Nanobody variants against a bacterial peptidase

The target is a bacterial peptidase, possibly a single domain of it: MIKTFKHKGLEKLFELDDRSGIQPKHAEKLLDILDRLHASSQVEDMRYPGSRLHQLKGDRKNEWSVKVSGNWRVTFQFEDGNAYVVDYEDYH

The starting nanobody, numbered sequentially along its chain, is: QLQLVESGGGLVQAGGSMRLSCAASGTGRMRVVGWHRQAPGKQRELVAKILFGLTDYDDSVKGRFTISRDNTKNTVYLQMNSLKVEDTAVYYCAASPGPRVPNYYWGQGTQVTVSS

Here is the predicted structure of the unmutated complex.
């Protein structure tokens, strides 16, 4: 289950279908990612075709990333069937 | 926007079974789906819902009613078994694009009448 969001626009999208805090062209993909993340019991459930699931490095080694579109990512921590600090960022 | 049309209601004897269908069309995600009912002189009440693949039922129907959905047909169902006279109501299909969205899309309702 998703327990916490870092990105408030992403939380509004997930809970309220409020698209004002994210890029509109990403809204449907973000909802697909978030609904799957919420239903996940283990991080490997996020390894679907095109997800590019991987663990981040260095100071972010406790975080995982999946691709949204282009350089955009959803990042999260995952522990005991729960997702934390869910964020939406442009990765360069 | 999303449009919902219920079908399958009618007259049934107590102890009988009936299946309601709710066909969805138009645009919008159905992340919450459910059935509500309104008996004469009563407030509309939740009967059953699906949220994130989890079902929830009112205590008065638990074990007798089953909500399901078929995403390929964009349809929501309510299987009603062991019907009681007290189940007589107008049944409404409802859907929402999110768990905390304040406004639901509603169907027009279908009458279910259970005779003794």
């Amino acid at each position: 289950m998703i327990k916490t969001f870092k990105h408030k626009g992403l939380e509004k999208l997930f809970e309220l279908d409020d698209r004002s805090g994210i890029q509109p062209k990403h809204a449907e993909k973000l909802l697909d990612i978030l609904d799957r993340l919420h239903a996940s019991s283990q991080v490997e459930d996020m390894r679907y075709p095109g997800s590019r699931l991987h663990q981040l490095k260095g100071d972010r080694k406790n975080e995982w990333s999946v691709k949204v579109s282009g350089n955009w990512r959803v990042t999260f921590q995952f522990e005991d069937g729960n997702a934390y600090v869910v964020d939406y960022e442009d990765y360069h | 926007q999303l449009q919902l049309v219920e079908s399958g209601g009618g007259l049934v004897q107590a102890g009988g079974s009936m299946r309601l269908s709710c066909a969805a069309s138009g645009t919008g995600r159905m992340r919450v789906v459910g059935w509500h009912r309104q008996a004469p002189g009563k407030q509309r009440e939740l009967v059953a819902k699906i949220l994130f693949g989890l079902t929830d039922y009112d205590d008065s129907v638990k074990g007798r009613f089953t909500i399901s959905r078929d995403n390929t047909k964009n349809t929501v169902y309510l299987q009603m078994n062991s019907l009681k006279v007290e189940d007589t109501a107008v049944y409404y299909c409802a859907a929402s694009p999110g768990p905390r969205v304040p406004n639901y899309y509603w169907g027009q309702g279908t009458q279910v009448t259970v005779s003794s």

All structures and binding changes described here are computational predictions, not experimental observations.

The first variant changes binder Arg31 to Gly in CDR1 and Arg100 to Thr in CDR3, and its predicted engagement of the target falls far below that of the starting design. In that design, Arg31 forms a salt bridge with target Asp35, hydrogen-bonds to the backbone of target Phe14 and lies against Phe14 and Leu31. Arg100 rests on target Glu15, and their backbones share a hydrogen bond. The variant has no reliable pose, and the effects of its two mutations cannot be separated. The starting design remains the template, meaning the best design so far, on which each new variant is built.

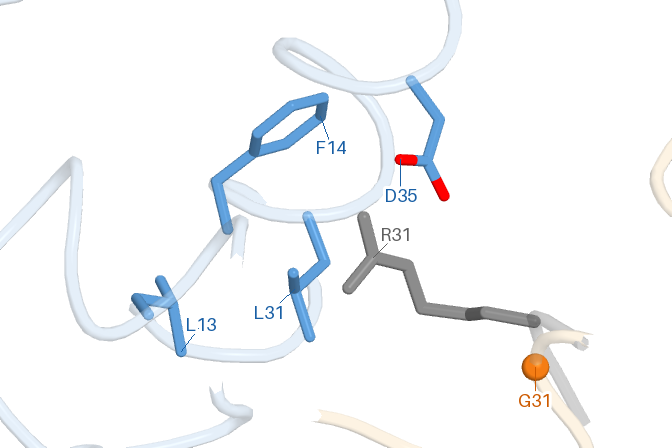
Arg31 to Gly, overlaid on the template's pose, with the old side chain in gray, the new residue in orange and target Leu13, Phe14, Leu31 and Asp35 in blue. The close-ups each come from a single predicted structure, whose polar contacts are dashed; only those that persist from model to model count as bonds in the text.

Change Gly98 to Ile in CDR3 and the nanobody ends up a weaker binder in the prediction. Gly98 only grazes target Glu15, and with isoleucine there the binder cannot be placed with confidence. A bulky, branched side chain may be more than this part of the loop can accommodate. The template is unchanged.

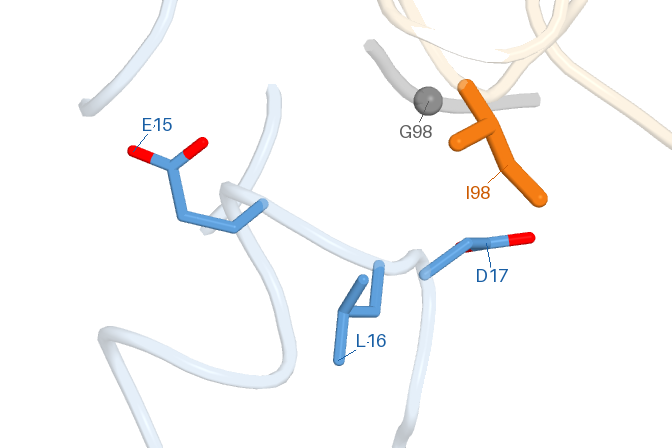
Gly98 to Ile, shown with target Glu15, Leu16 and Asp17.

Introducing Pro99 to Lys into CDR3 greatly decreases predicted affinity. Pro99 sits against target Glu15, so a positive charge might seem a good match, yet the variant finds no dependable binding position. Proline restricts the backbone as well as providing a compact contact surface, and a flexible lysine probably does neither job. Pro99 stays.

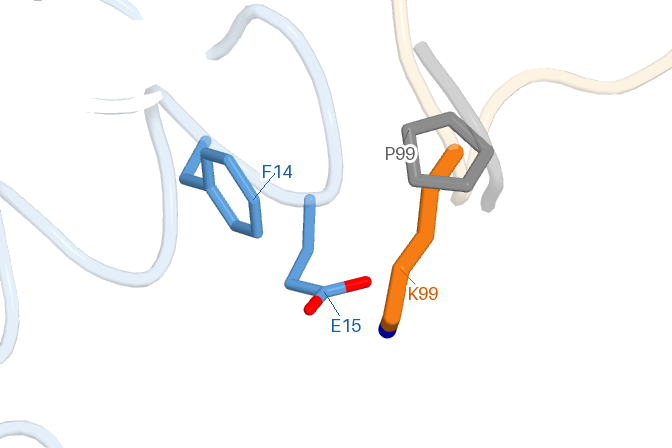
Pro99 to Lys, overlaid on the template's pose beside target Phe14 and Glu15.

The next variant combines Pro97 to Arg with Pro99 to Trp, and it is predicted to bind far more weakly than the template. The two CDR3 prolines lie against target Asp17 and Glu15, respectively, while the contacts of their replacements cannot be modelled reliably. Exchanging two rigid residues for much larger ones may distort the loop, although neither mutation can be blamed individually. Both are dropped.

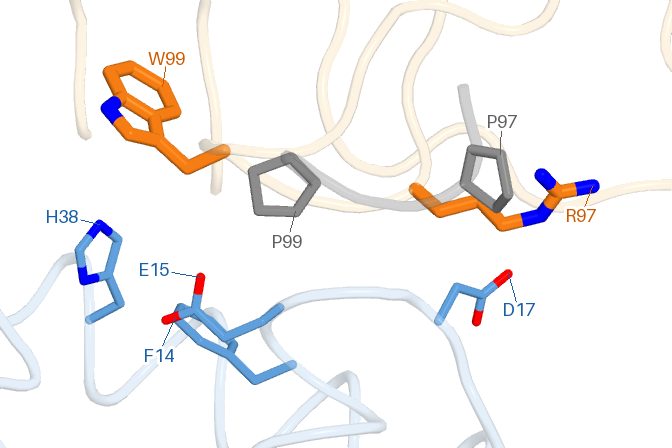
Pro97 to Arg and Pro99 to Trp, shown with target Phe14, Glu15, Asp17 and His38.

With Arg31 to Leu as the only mutation, modelled engagement of the target wanes sharply. Leucine could in principle cover target Phe14 and Leu31, as arginine does, but its side chain can neither pair with Asp35 nor donate a hydrogen bond to the Phe14 backbone. No convincing pose emerges, which suggests that hydrophobic contact alone is too little here. The template keeps Arg31.

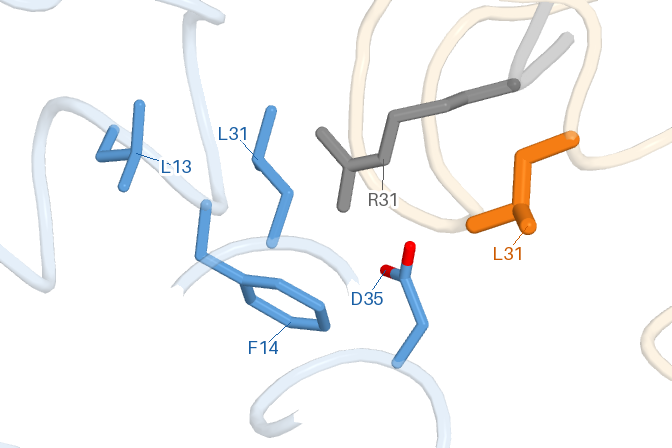
Arg31 to Leu, shown with target Leu13, Phe14, Leu31 and Asp35.

Change Arg31 to Ile and the result is expected to be a much weaker binder. Isoleucine branches closer to the backbone than leucine but is just as unable to replace the polar links to target Asp35 and Phe14. The binder's placement is again uncertain, so a different hydrophobic shape appears to be no remedy, and the mutation is discarded.

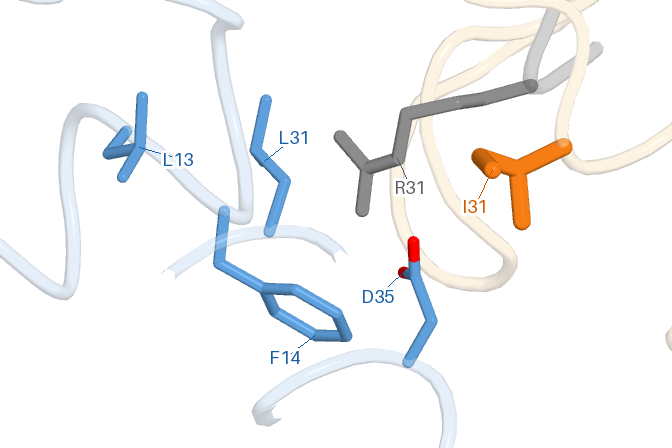
Arg31 to Ile, shown with target Leu13, Phe14, Leu31 and Asp35.

Introducing Arg31 to Met lowers computed affinity by a wide margin. Methionine is long, flexible and unbranched, a fair imitation of the arginine stem, yet it also leaves the binder without a well-defined pose. The likely missing piece is the guanidinium tip, which offers both a charge to target Asp35 and a hydrogen bond to the target backbone. Arg31 is retained.

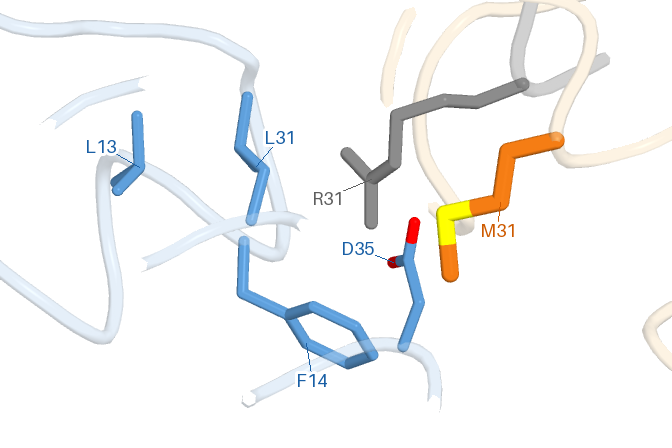
Arg31 to Met, shown with target Leu13, Phe14, Leu31 and Asp35.

The next mutation is Phe52 to Thr in CDR2. This variant is predicted to bind more strongly than the template. Phe52 lies against target Phe14 and His38, whereas Thr52 meets Asp35 and Ala39. Its binder neighbours also join the interface, with Leu51 reaching target His38 and Leu54 reaching Met1 and His38. The smaller, polar side chain may suit the surface near Asp35 and let more of CDR2 settle against the target helix. This variant becomes the template.

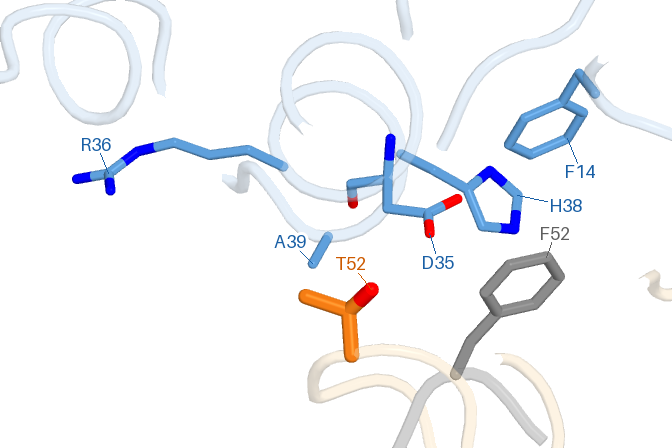
Phe52 to Thr, shown with target Phe14, Asp35, Arg36, His38 and Ala39.

For the Arg100 to Gly variant, predicted engagement persists essentially unchanged. In the current template, Arg100 leans on target Glu15 and forms both a salt bridge and a backbone-to-backbone hydrogen bond with it. Glycine keeps only the hydrogen bond. This CDR3 position therefore seems to work mainly through its main chain, with little net benefit from the charge pair. The mutation is not adopted here.

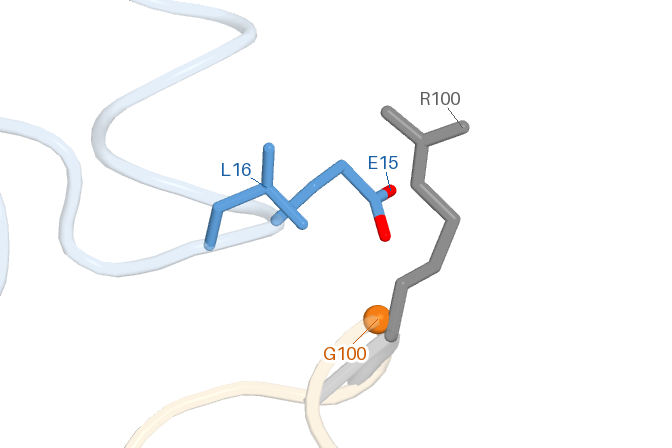
Arg100 to Gly, shown with target Glu15 and Leu16.

Change Arg31 to Tyr and the nanobody ends up a far weaker binder in the model. Tyrosine offers a ring that might pack against target Phe14 and a hydroxyl that can donate a hydrogen bond, but it has no positive charge for Asp35. The variant has no trustworthy pose, which again points to a need for arginine's combination of charge, reach and shape. The template stands.

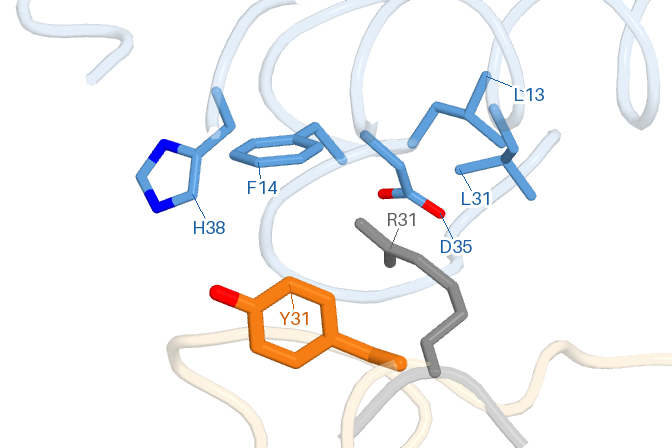
Arg31 to Tyr, shown with target Leu13, Phe14, Leu31, Asp35 and His38.

Introducing Pro97 to Thr into CDR3 sharply decreases predicted affinity. Pro97 rests on Asp17 in a target loop, but Thr97 makes no consistent contact and the binder shifts. Binder Arg31 loses target Leu31, Leu51 moves from target His38 to Asp35, Thr52 exchanges target Ala39 for Asp32, and Leu54 picks up target Arg36. Because the changes extend to both other CDRs, the proline may help set how the whole nanobody sits. It stays in the template.

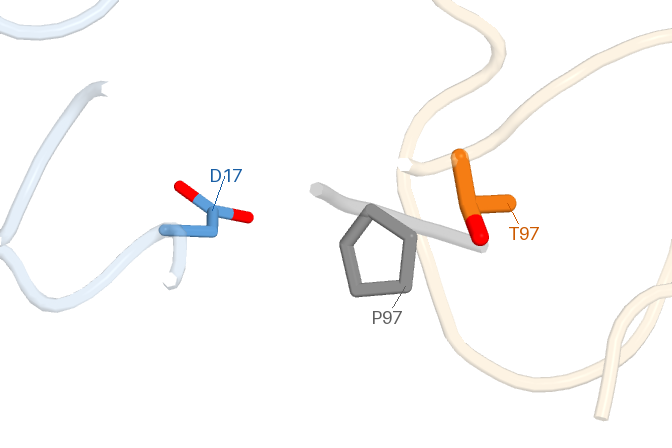
Pro97 to Thr, shown with target Asp17.

The next variant carries Gly98 to Ala and is computed to bind more strongly than the template. Glycine only brushes target Phe14 and Glu15, while alanine tucks against Leu16 and Asp17. A methyl group adds a little packing surface and limits backbone flexibility. Given the earlier loss with isoleucine, there appears to be room for only a small side chain. Ala98 joins Thr52 in the template.

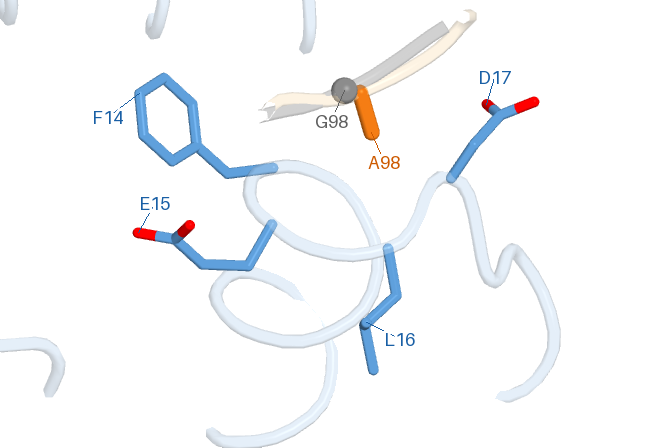
Gly98 to Ala, shown with target Phe14, Glu15, Leu16 and Asp17.

With Leu54 to Ser in CDR2 and Ala98 to Gly in CDR3, predicted engagement wanes. Leu54 lies against target His38 and Ala39 in this template, whereas serine only skims Met1 and His38. Gly98 gives up the packing against target Leu16 and Asp17, and a new contact between binder Leu51 and target Phe14 does not compensate. Undoing the favorable alanine probably accounts for at least some of the loss, leaving the effect of serine uncertain. Neither mutation is kept.

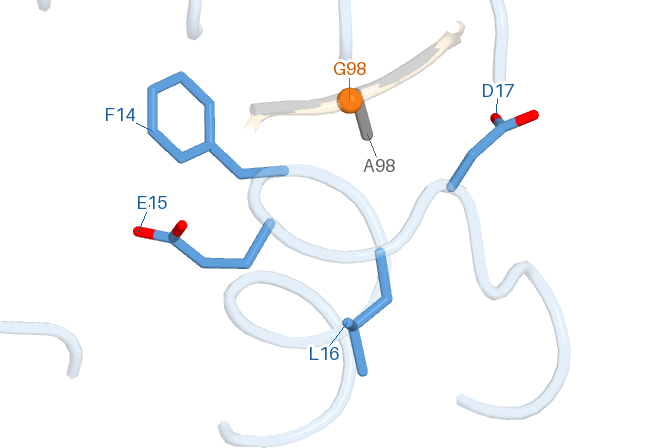
Ala98 to Gly, shown with target Phe14, Glu15, Leu16 and Asp17.

Change Gly53 to Thr in CDR2 and the nanobody is expected to bind much like the template. Gly53 has no lasting contact with the target. Threonine makes a glancing one with target Ala39, while binder Thr52 loses its own contact with that residue. The two changes may roughly cancel, and the template keeps Gly53.

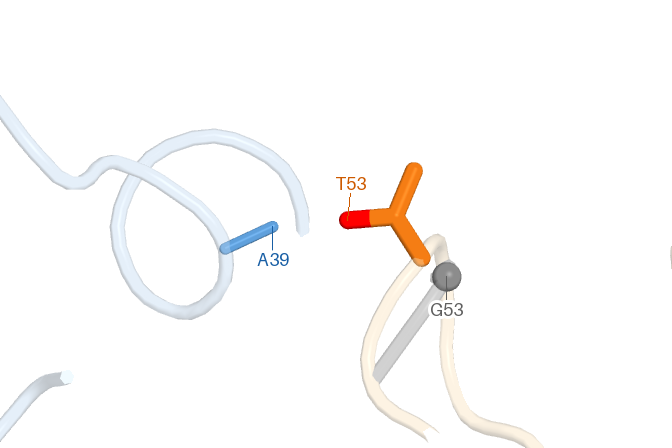
Gly53 to Thr, shown with target Ala39.

Introducing Leu54 to Val together with Arg100 to Gly increases predicted affinity. Valine preserves the contacts with target His38 and Ala39 using a more compact hydrophobic side chain. Gly100 no longer lies against target Glu15 but keeps the backbone hydrogen bond, and in CDR1, binder Arg29 gains a salt bridge with target Asp35. Arg100 to Gly was about neutral on an earlier template, which hints at a role for valine, but the gain can only be assigned to the pair. Both enter the template.

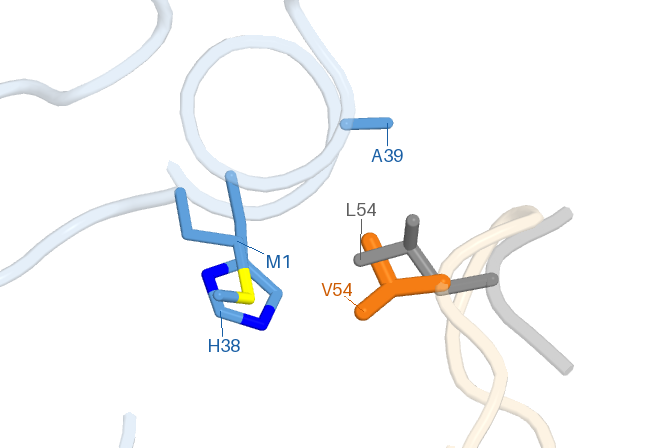
Leu54 to Val, shown with target Met1, His38 and Ala39.

The next mutation is Val54 to Gly. This variant is predicted to bind far more weakly than the template. Glycine removes the side chain that covers target His38 and Ala39, and the complex can no longer be modelled with confidence. Lost packing and a looser CDR2 are both plausible causes. Val54 stays.

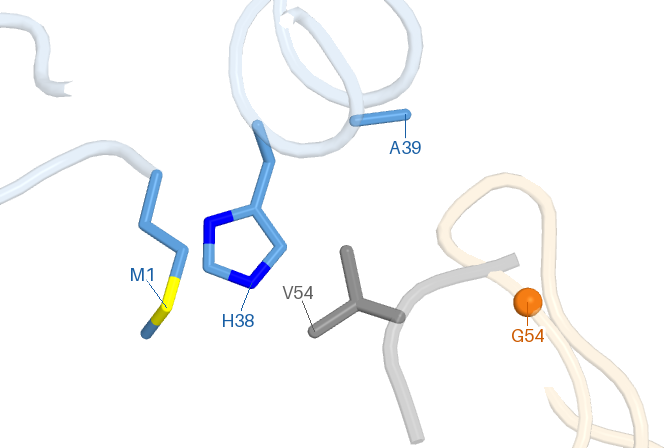
Val54 to Gly, shown with target Met1, His38 and Ala39.

The best design of the series carries Phe52 to Thr, Leu54 to Val, Gly98 to Ala and Arg100 to Gly. It ranks far above the starting design in predicted binding, although its interface is modelled with only moderate confidence. Its sequence is: QLQLVESGGGLVQAGGSMRLSCAASGTGRMRVVGWHRQAPGKQRELVAKILTGVTDYDDSVKGRFTISRDNTKNTVYLQMNSLKVEDTAVYYCAASPAPGVPNYYWGQGTQVTVSS

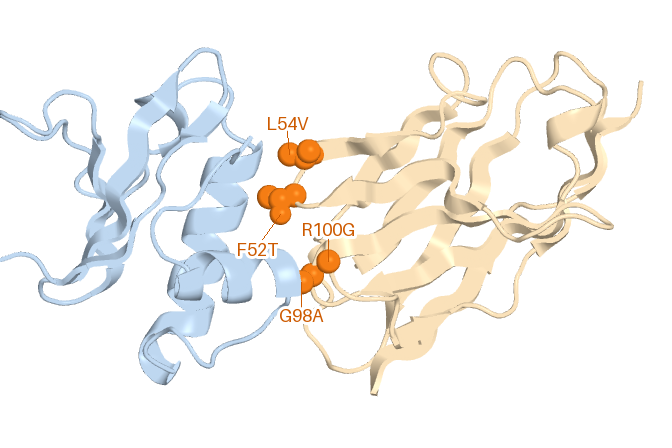
The final complex, with the target in pale blue, the binder in pale orange and the side chains that differ from the start as orange spheres.

Against this target, the predictions favor positive charge in CDR1, facing the acidic helical surface formed by target Glu28, Asp32 and Asp35. Binder Arg31 is the clearest requirement, combining a salt bridge, a hydrogen bond to the target backbone and packing against Phe14 and Leu31. Aliphatic, aromatic and methionine replacements all rank far lower. Binder Arg29 pairs with the same acidic surface in the final model, although no variant tests its importance.

In CDR2, the predictions favor compact side chains along the target helix: threonine over phenylalanine at binder position 52, next to target Asp35, and a hydrophobic residue such as valine at 54, against target His38 and Ala39. Position 53 accepts glycine or threonine. In CDR3, they favor prolines at 97 and 99 flanking an alanine at 98, lying along target Glu15 to Asp17, while position 100 appears to need only its backbone hydrogen bond. The changes they argue against are removing the charge at 31, replacing the prolines, putting a bulky residue at 98 and stripping the side chain from 54.